# Fitting a helical minibinder to a Bacillus pathogenicity locus protein

A tryptophan with a tyrosine beside it marks this site on the pathogenicity locus protein of Bacillus weihaiensis. Our 87-residue minibinder presents two helices to the target. All structures and binding outcomes here are computed, and none has been checked by experiment.

Target sequence: MKNKTPKLPLSQEQKSLLRKKKMKICDIHRLHIEEIQEIFSLTIEEAKTLKGLASFQAIPSIGYELAYKMVHLLGFYRVDQLRMKKWPDVFQQLEQTLGCWTDSCVEDQIICIIHHVNNPDSEKVWYDFTQERKEYRMKHGYPDTRPTMPWYEK

Starting binder: QEEDEEEDEDEDDEEYDELEEAYEEMQDELDERFQRFRRLLMRRLAPGGADDEIREQIVESMKRSYHKRKQRIEEIFDEARERARDQ

Structure prediction before any mutation:
């Protein structure tokens, strides 16, 4: 379980390149962006995308759906870019980008990501943070600028 | 001598590819089922009003179950990967 396999947009040819290097898909998040560029003959933007998708999915309980949001909607391509971020701000940025409010478990997942940035050896999963989110929202609510359209009406 | 080494590597590659394809198919099927259930929930429960709290509770429960099932599939395939490596 320590090396879960992420969902990545890799062609069969790209998977073959990994095998020639004796590498597994779960190893991609450990590579520098430049290494990813060289192994796969990718542009820097393509390598950043792959690095981000692999890196977020290396976090316990974080899957492709949230990794996609972090990389493609918010522009993160390394997990350490969140080290100084506060989870309510990241979630607000996500909903503003989406133009809609999303289910509250997404907040728990963002808390989980930031927790793991600051606690790399943690084994906590996103639903370990549900109570923290509920307490925060009971005390502080949501910003007045929160989108009013629900995700299920877009 | 090199041909023998290449043949052994090719056989390992095919087994690895088959295992990873099965893993990806199972994970994709689970993802598609989760998205389908989520859409169904939204259609059955009226938007707004008192149903919002019930919807949030059901979504929370569904996401936990979905995560646990994805983790179980990963564990099963880790065991299969270990057996393939040992042979």
């Amino acid at each position: 379980m320590k090396n879960k396999t992420p969902k990545l947009p890799l062609s069969q040819e790209q998977k073959s390149l990994l095998r020639k290097k004796k590498m597994k898909i779960c190893d991609i998040h450990r590579l520098h962006i430049e290494e990813i560029q060289e192994i796969f003959s990718l542009t820097i933007e393509e390598a950043k995308t792959l690095k981000g998708l692999a890196s977020f999915q290396a976090i316990p309980s974080i899957g492709y759906e949230l990794a996609y949001k972090m990389v493609h909607l918010l522009g993160f391509y390394r997990v350490d870019q969140l080290r100084m971020k506060k989870w309510p701000d990241v979630f607000q940025q996500l909903e503003q980008t989406l133009g809609c409010w999303t289910d509250s478990c997404v907040e728990d997942q963002i808390i989980c990501i930031i927790h793991h940035v600051n606690n790399p050896d943690s084994e906590k999963v996103w639903y370990d943070f549900t109570q923290e989110r509920k307490e925060y929202r009971m005390k502080h609510g949501y910003p007045d600028t929160r989108p009013t359209m629900p995700w299920y009406e877009k | 001598q090199e041909e023998d080494e290449e043949e052994d590597e090719d056989e390992d590659d095919e087994e690895y590819d088959e295992l990873e394809e099965a893993y990806e198919e199972m994970q994709d099927e689970l993802d598609e089922r989760f998205q389908r259930f989520r859409r169904l929930l939204m259609r059955r429960l009226a938007p707004g009003g008192a149903d919002d709290e019930i919807r949030e509770q059901i979504v929370e429960s569904m996401k936990r179950s979905y995560h646990k099932r994805k983790q179980r599939i990963e564990e099963i395939f880790d065991e299969a990967r270990e057996r393939a490596r040992d042979q």

Mutations are always in the binder, and each mutant is made from and compared with the baseline, the best design so far.

## 1. E24D and R64K

Between the starting baseline and this mutant, the better predicted binder is the baseline. On helix 1, the shorter D24 loses the salt bridge to target K15. On helix 2, R64 lies against both target W126 and Y127, whereas K64 keeps only Y127. Either loss could matter.

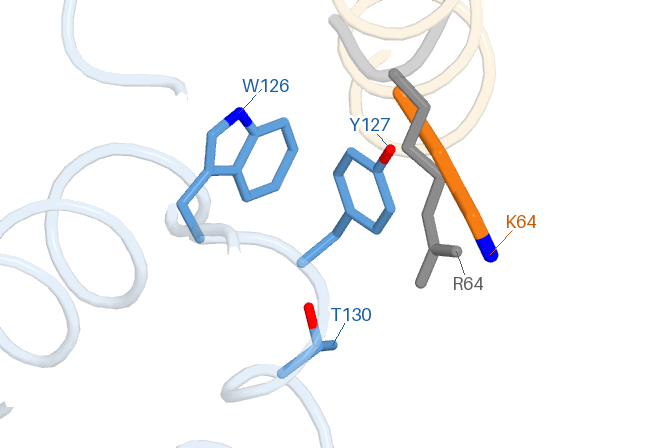
R64K near target W126, Y127 and T130, with the old side chain gray, the new one orange and target residues blue. Each close-up shows one of several predicted models, with close polar atoms joined by dashes; the discussion ignores those that don't recur across predictions.

## 2. R38K, E56H, K63R and R81Y

The predicted outcome is a large loss of affinity. K38 stays on target W151 but drops the E65 salt bridge, which R63 picks up. H56 trades hydrogen bonds to target S104 for contact with W101, and Y81 gives up the hydrogen bond to T5. The new contacts apparently cannot compensate.

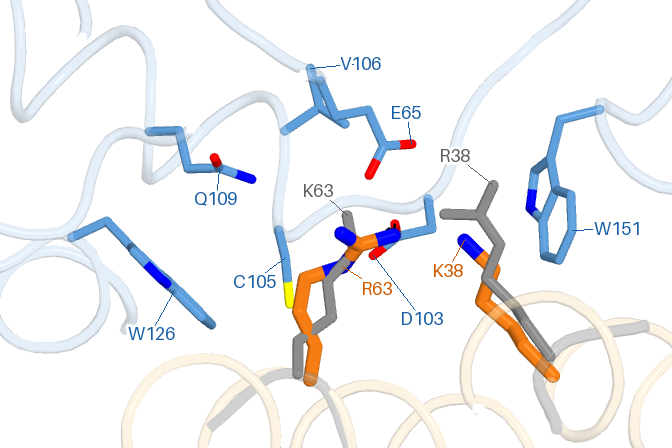
K63R and R38K among target E65, D103, C105, W126 and W151.

## 3. E9S and E60D

This pair is modelled as destabilizing for binding. S9 cannot replace the salt bridge to target K22. D60 retains its charge but, probably for lack of reach, loses both the salt bridge to target K134 and the packing against C105. The binder shifts, breaking polar links to target E65 and S104.

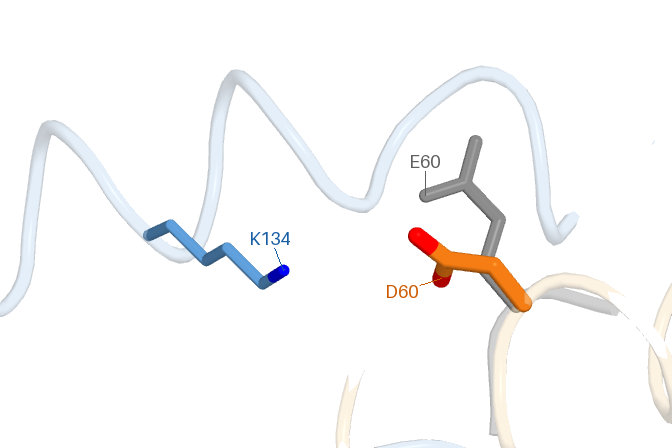
E60D near target K134, with the old binder superimposed on the new pose.

## 4. E9L, F34L, E56I and E74H

Here the binder's predicted hold is weaker. The hydrocarbon side chains of L9 and I56 cannot make the old polar bonds to target K22 and S104, and L34 loses a glancing contact with E65. H74 still meets target K4 but no longer bonds to the T5 backbone. The pose moves, pulling binder Y23 off T5 too.

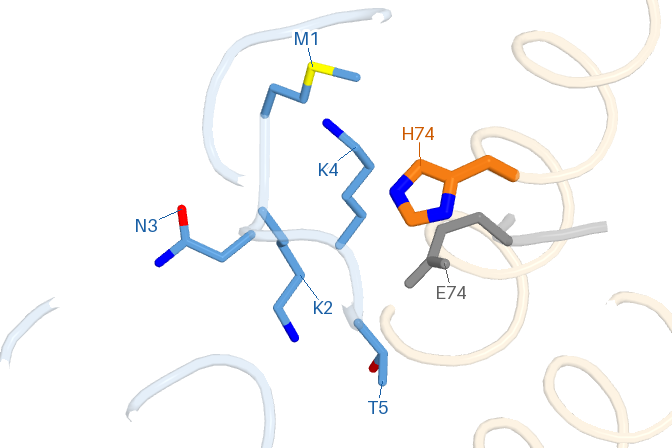
E74H beside target residues M1 through T5.

## 5. Q35F and R85H

Neither mutant nor baseline is clearly the better predicted binder, so the baseline stays. F35 replaces a hydrogen bond to target E65 with packing against it, suggesting that this bond is replaceable. Position 85 makes no lasting contact with either side chain.

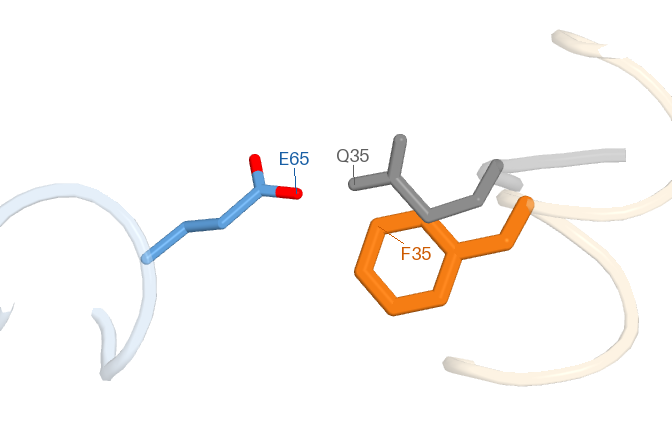
Q35F beside target E65.

## 6. D13T, F34H, E56L and D78N

The prediction is a loss of affinity. T13 rests against target R19 without the former salt bridge, and L56 only grazes S104, where glutamate made hydrogen bonds. H34 loses its faint touch on target E65, while N78 brushes N3 instead of M1. The lost polar bonds are the likelier cause.

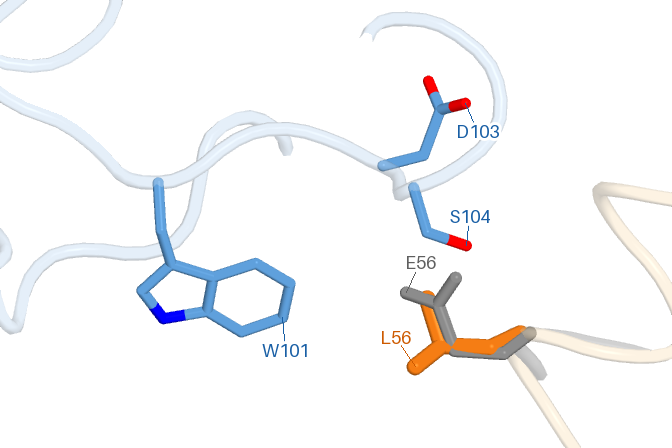
E56L near target W101, D103 and S104.

## 7. Y16N, E56L and R64H

This combination is computed to be strongly destabilizing for binding. It has no reliable pose, so we can only describe what is replaced: Y16 against target R19, E56 bonded to S104, and R64 across W126 and Y127. Disturbing these separate patches together may be too much.

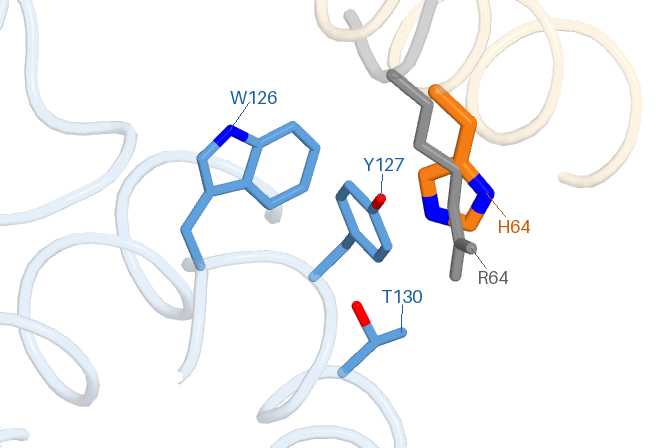
R64H with target W126, Y127 and T130.

## 8. E24D, R64Q and E75V

The modelled hold on the target is far weaker, and again the binder cannot be placed with confidence. In the baseline, E24 pairs with target K15, R64 covers W126 and Y127, and E75 has no steady partner. The first mutant also carries D24 and suffers less, which casts suspicion on Q64 or V75.

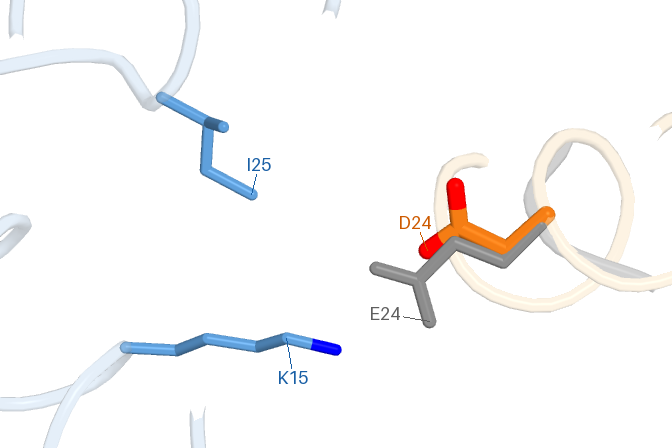
E24D near target K15 and I25, with the mutant superimposed on the earlier design's pose.

## 9. R55M, R64M and Q71W

Of the two designs, the baseline is the better predicted binder. M55 loses the hydrogen bond to target Y152, and M64 leaves W126 and Y127, although the previously idle position 71 now reaches M1. Methionine is long and flexible, so the aromatic pair may also want a positive charge, which can interact favorably with ring faces.

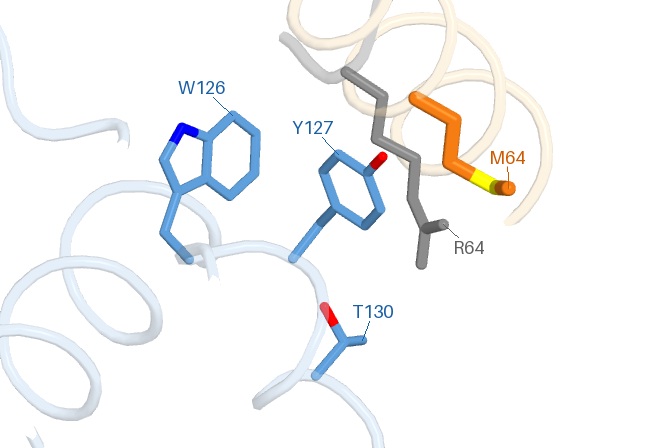
R64M near target W126, Y127 and T130.

## 10. D31M, E56T and E60Q

Predicted affinity falls sharply, and no trustworthy pose emerges. These mutations remove the carboxylates that engage target K7, S104 and K134, respectively. Lost charge pairing is a plausible explanation, but we cannot separate the contributions.

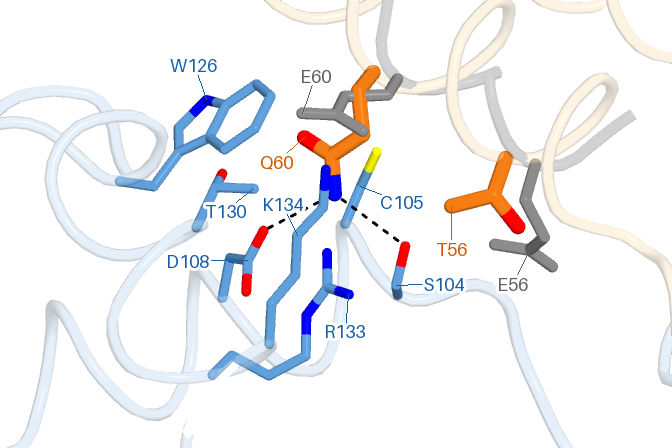
E60Q and E56T near target S104, C105, R133 and K134.

## 11. D17R, Y66H, H67Y and E74D

This set is predicted to stabilize binding, and all four mutations enter the baseline. On helix 2, the larger ring of Y67 keeps histidine's contacts with target S61 and Y127 and adds V125. That is the most appealing explanation, though unproven, since the other changes look unhelpful. R17 replaces a salt bridge to target R19 with packing between like charges, D74 loses the T5 backbone bond and merely skims K4, and position 66 stays out of contact.

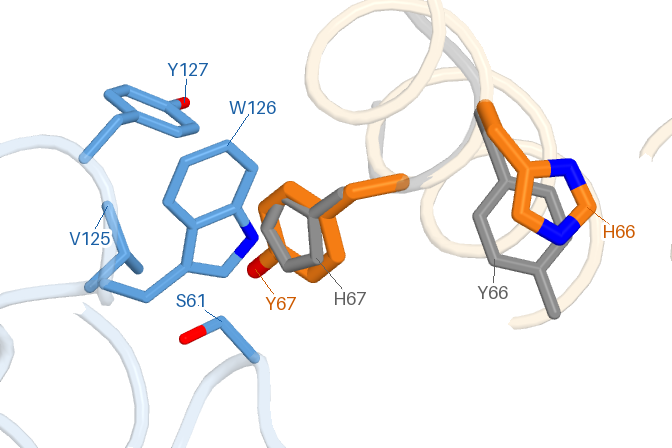
H67Y and Y66H near target S61, V125, W126 and Y127.

## 12. E24D, R38K and E60F

The predicted hold is essentially unchanged, and the baseline stands. This time D24 keeps the salt bridge to target K15, so aspartate can reach it. K38 again retains W151 and loses E65. F60 gives up target K134 but spreads over C105, W126, Y127 and T130, and that broader packing may offset the missing charge pairs.

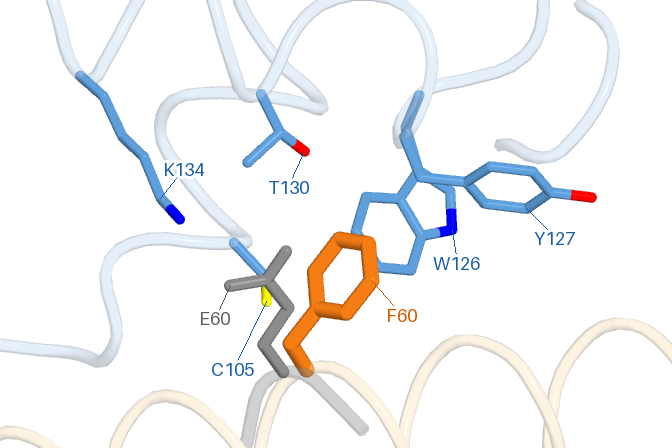
E60F among target C105, W126, Y127, T130 and K134.

## 13. R17E, R39Y, Y67R and K68F

The prediction favors neither mutant nor baseline, so nothing is carried forward. E17 restores a salt bridge to target R19. Y39 exchanges backbone hydrogen bonds at target Y152 and K154 for packing that takes in W151 as well as Y152. R67 keeps target Y127 and pairs with D128 but leaves S61 and V125, while F68 loses a slight touch on Y127. The pose shifts, and gains and losses seem to cancel.

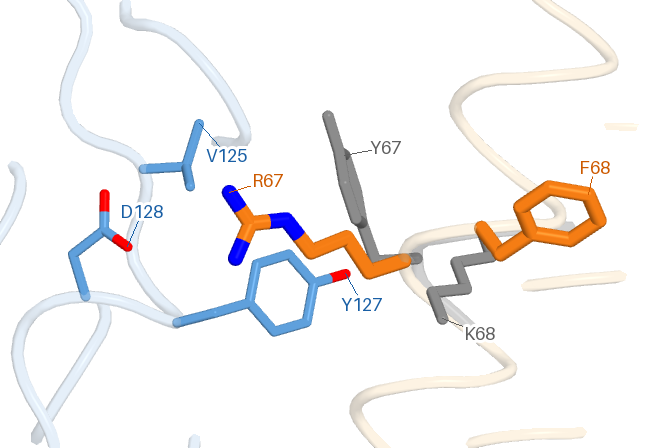
Y67R and K68F near target V125, Y127 and D128, with the old binder superimposed on the new pose.

## 14. Q27H, R64K and D78K

The predicted outcome is a gain of affinity, making this the new baseline. Unlike in the first mutant, K64 holds both target W126 and Y127, so its fit appears to depend on context. K78 settles against target N3, which aspartate only brushed, and position 27 remains without a partner. Binder D74 also gains N3, and R55 packs against target Y152. These additions may explain the improvement.

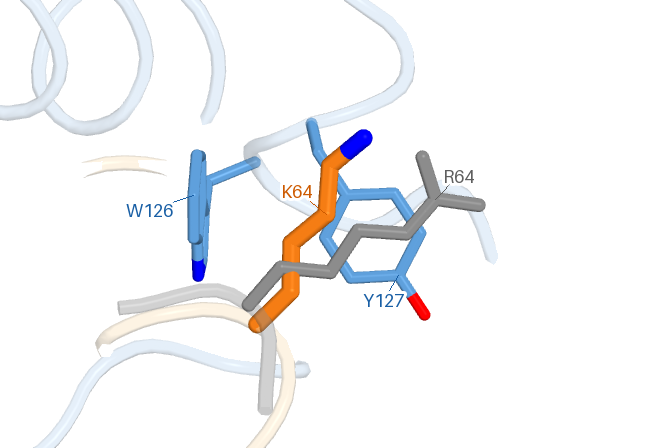
R64K beside target W126 and Y127.

## 15. D8V, R17Q and K64W

This mutant is modelled as destabilizing for binding. Position 8 makes no steady contact before or after. Q17 relieves the like-charge pairing with target R19 and hydrogen bonds to Q12, but W64 keeps only Y127 of the aromatic pair. The binder shifts, and its R38 leaves target E65 and W151 for D103. Bulk seems a poor substitute for a slender cation at 64.

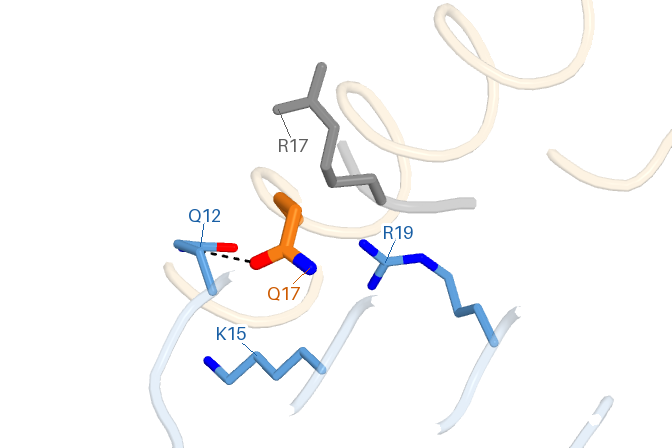
R17Q near target Q12, K15 and R19.

## 16. V59I and K63Y

The binder's predicted hold is stronger, and both mutations are kept. Y63 replaces lysine's salt bridge to target D103 with a hydrogen bond and packing, while staying against C105 and W126. Tyrosine plausibly suits this spot by offering a ring to the nonpolar residues and a hydroxyl to the acid. I59 leaves D103 and only grazes C105. Binder R38 now pairs with D103 and R39 packs against target W151, so the benefit may be partly indirect.

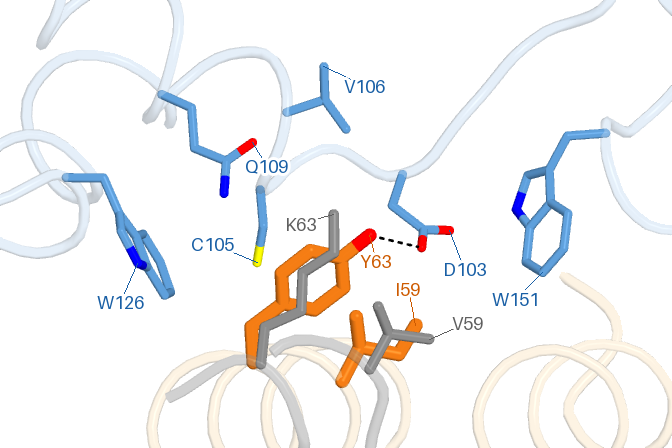
K63Y and V59I near target D103, C105, W126 and W151.

## What this target wants

The best design overall is mutant 16, which combines the mutations of mutants 11, 14 and 16. It has a confidently modelled interface and is predicted to bind far better than the start.

Final binder: QEEDEEEDEDEDDEEYRELEEAYEEMHDELDERFQRFRRLLMRRLAPGGADDEIREQIIESMYKSHYKRKQRIDEIFKEARERARDQ

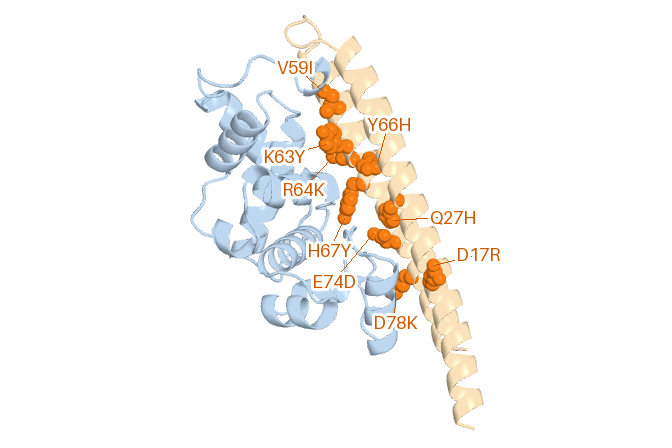
The final complex, with the target pale blue, the binder pale orange and side chains that differ from the start as orange spheres.

The predictions favor a helix 2 that covers target W126, Y127 and their neighbors, with tyrosines at binder positions 63 and 67 and lysine or arginine at 64. They favor E56 for hydrogen bonding to target S104. At 60, glutamate pairs with target R133 and K134, though phenylalanine's packing appears a workable alternative.

On helix 1, the favored arrangement puts acids at 24 and 28 opposite target K15 and K7, and R38, R39, M42 and R43 around target W151 and Y152. Binder Y23, D74, K78 and R81 hold the target's N-terminal stretch from N3 to T5. Position 17 seems to tolerate either charge.

The predictions argue against replacing E56, putting an uncharged residue at 64, or removing an acid's contacts at 60 without adding packing. Since every mutant combines changes, these preferences remain inferences about individual positions.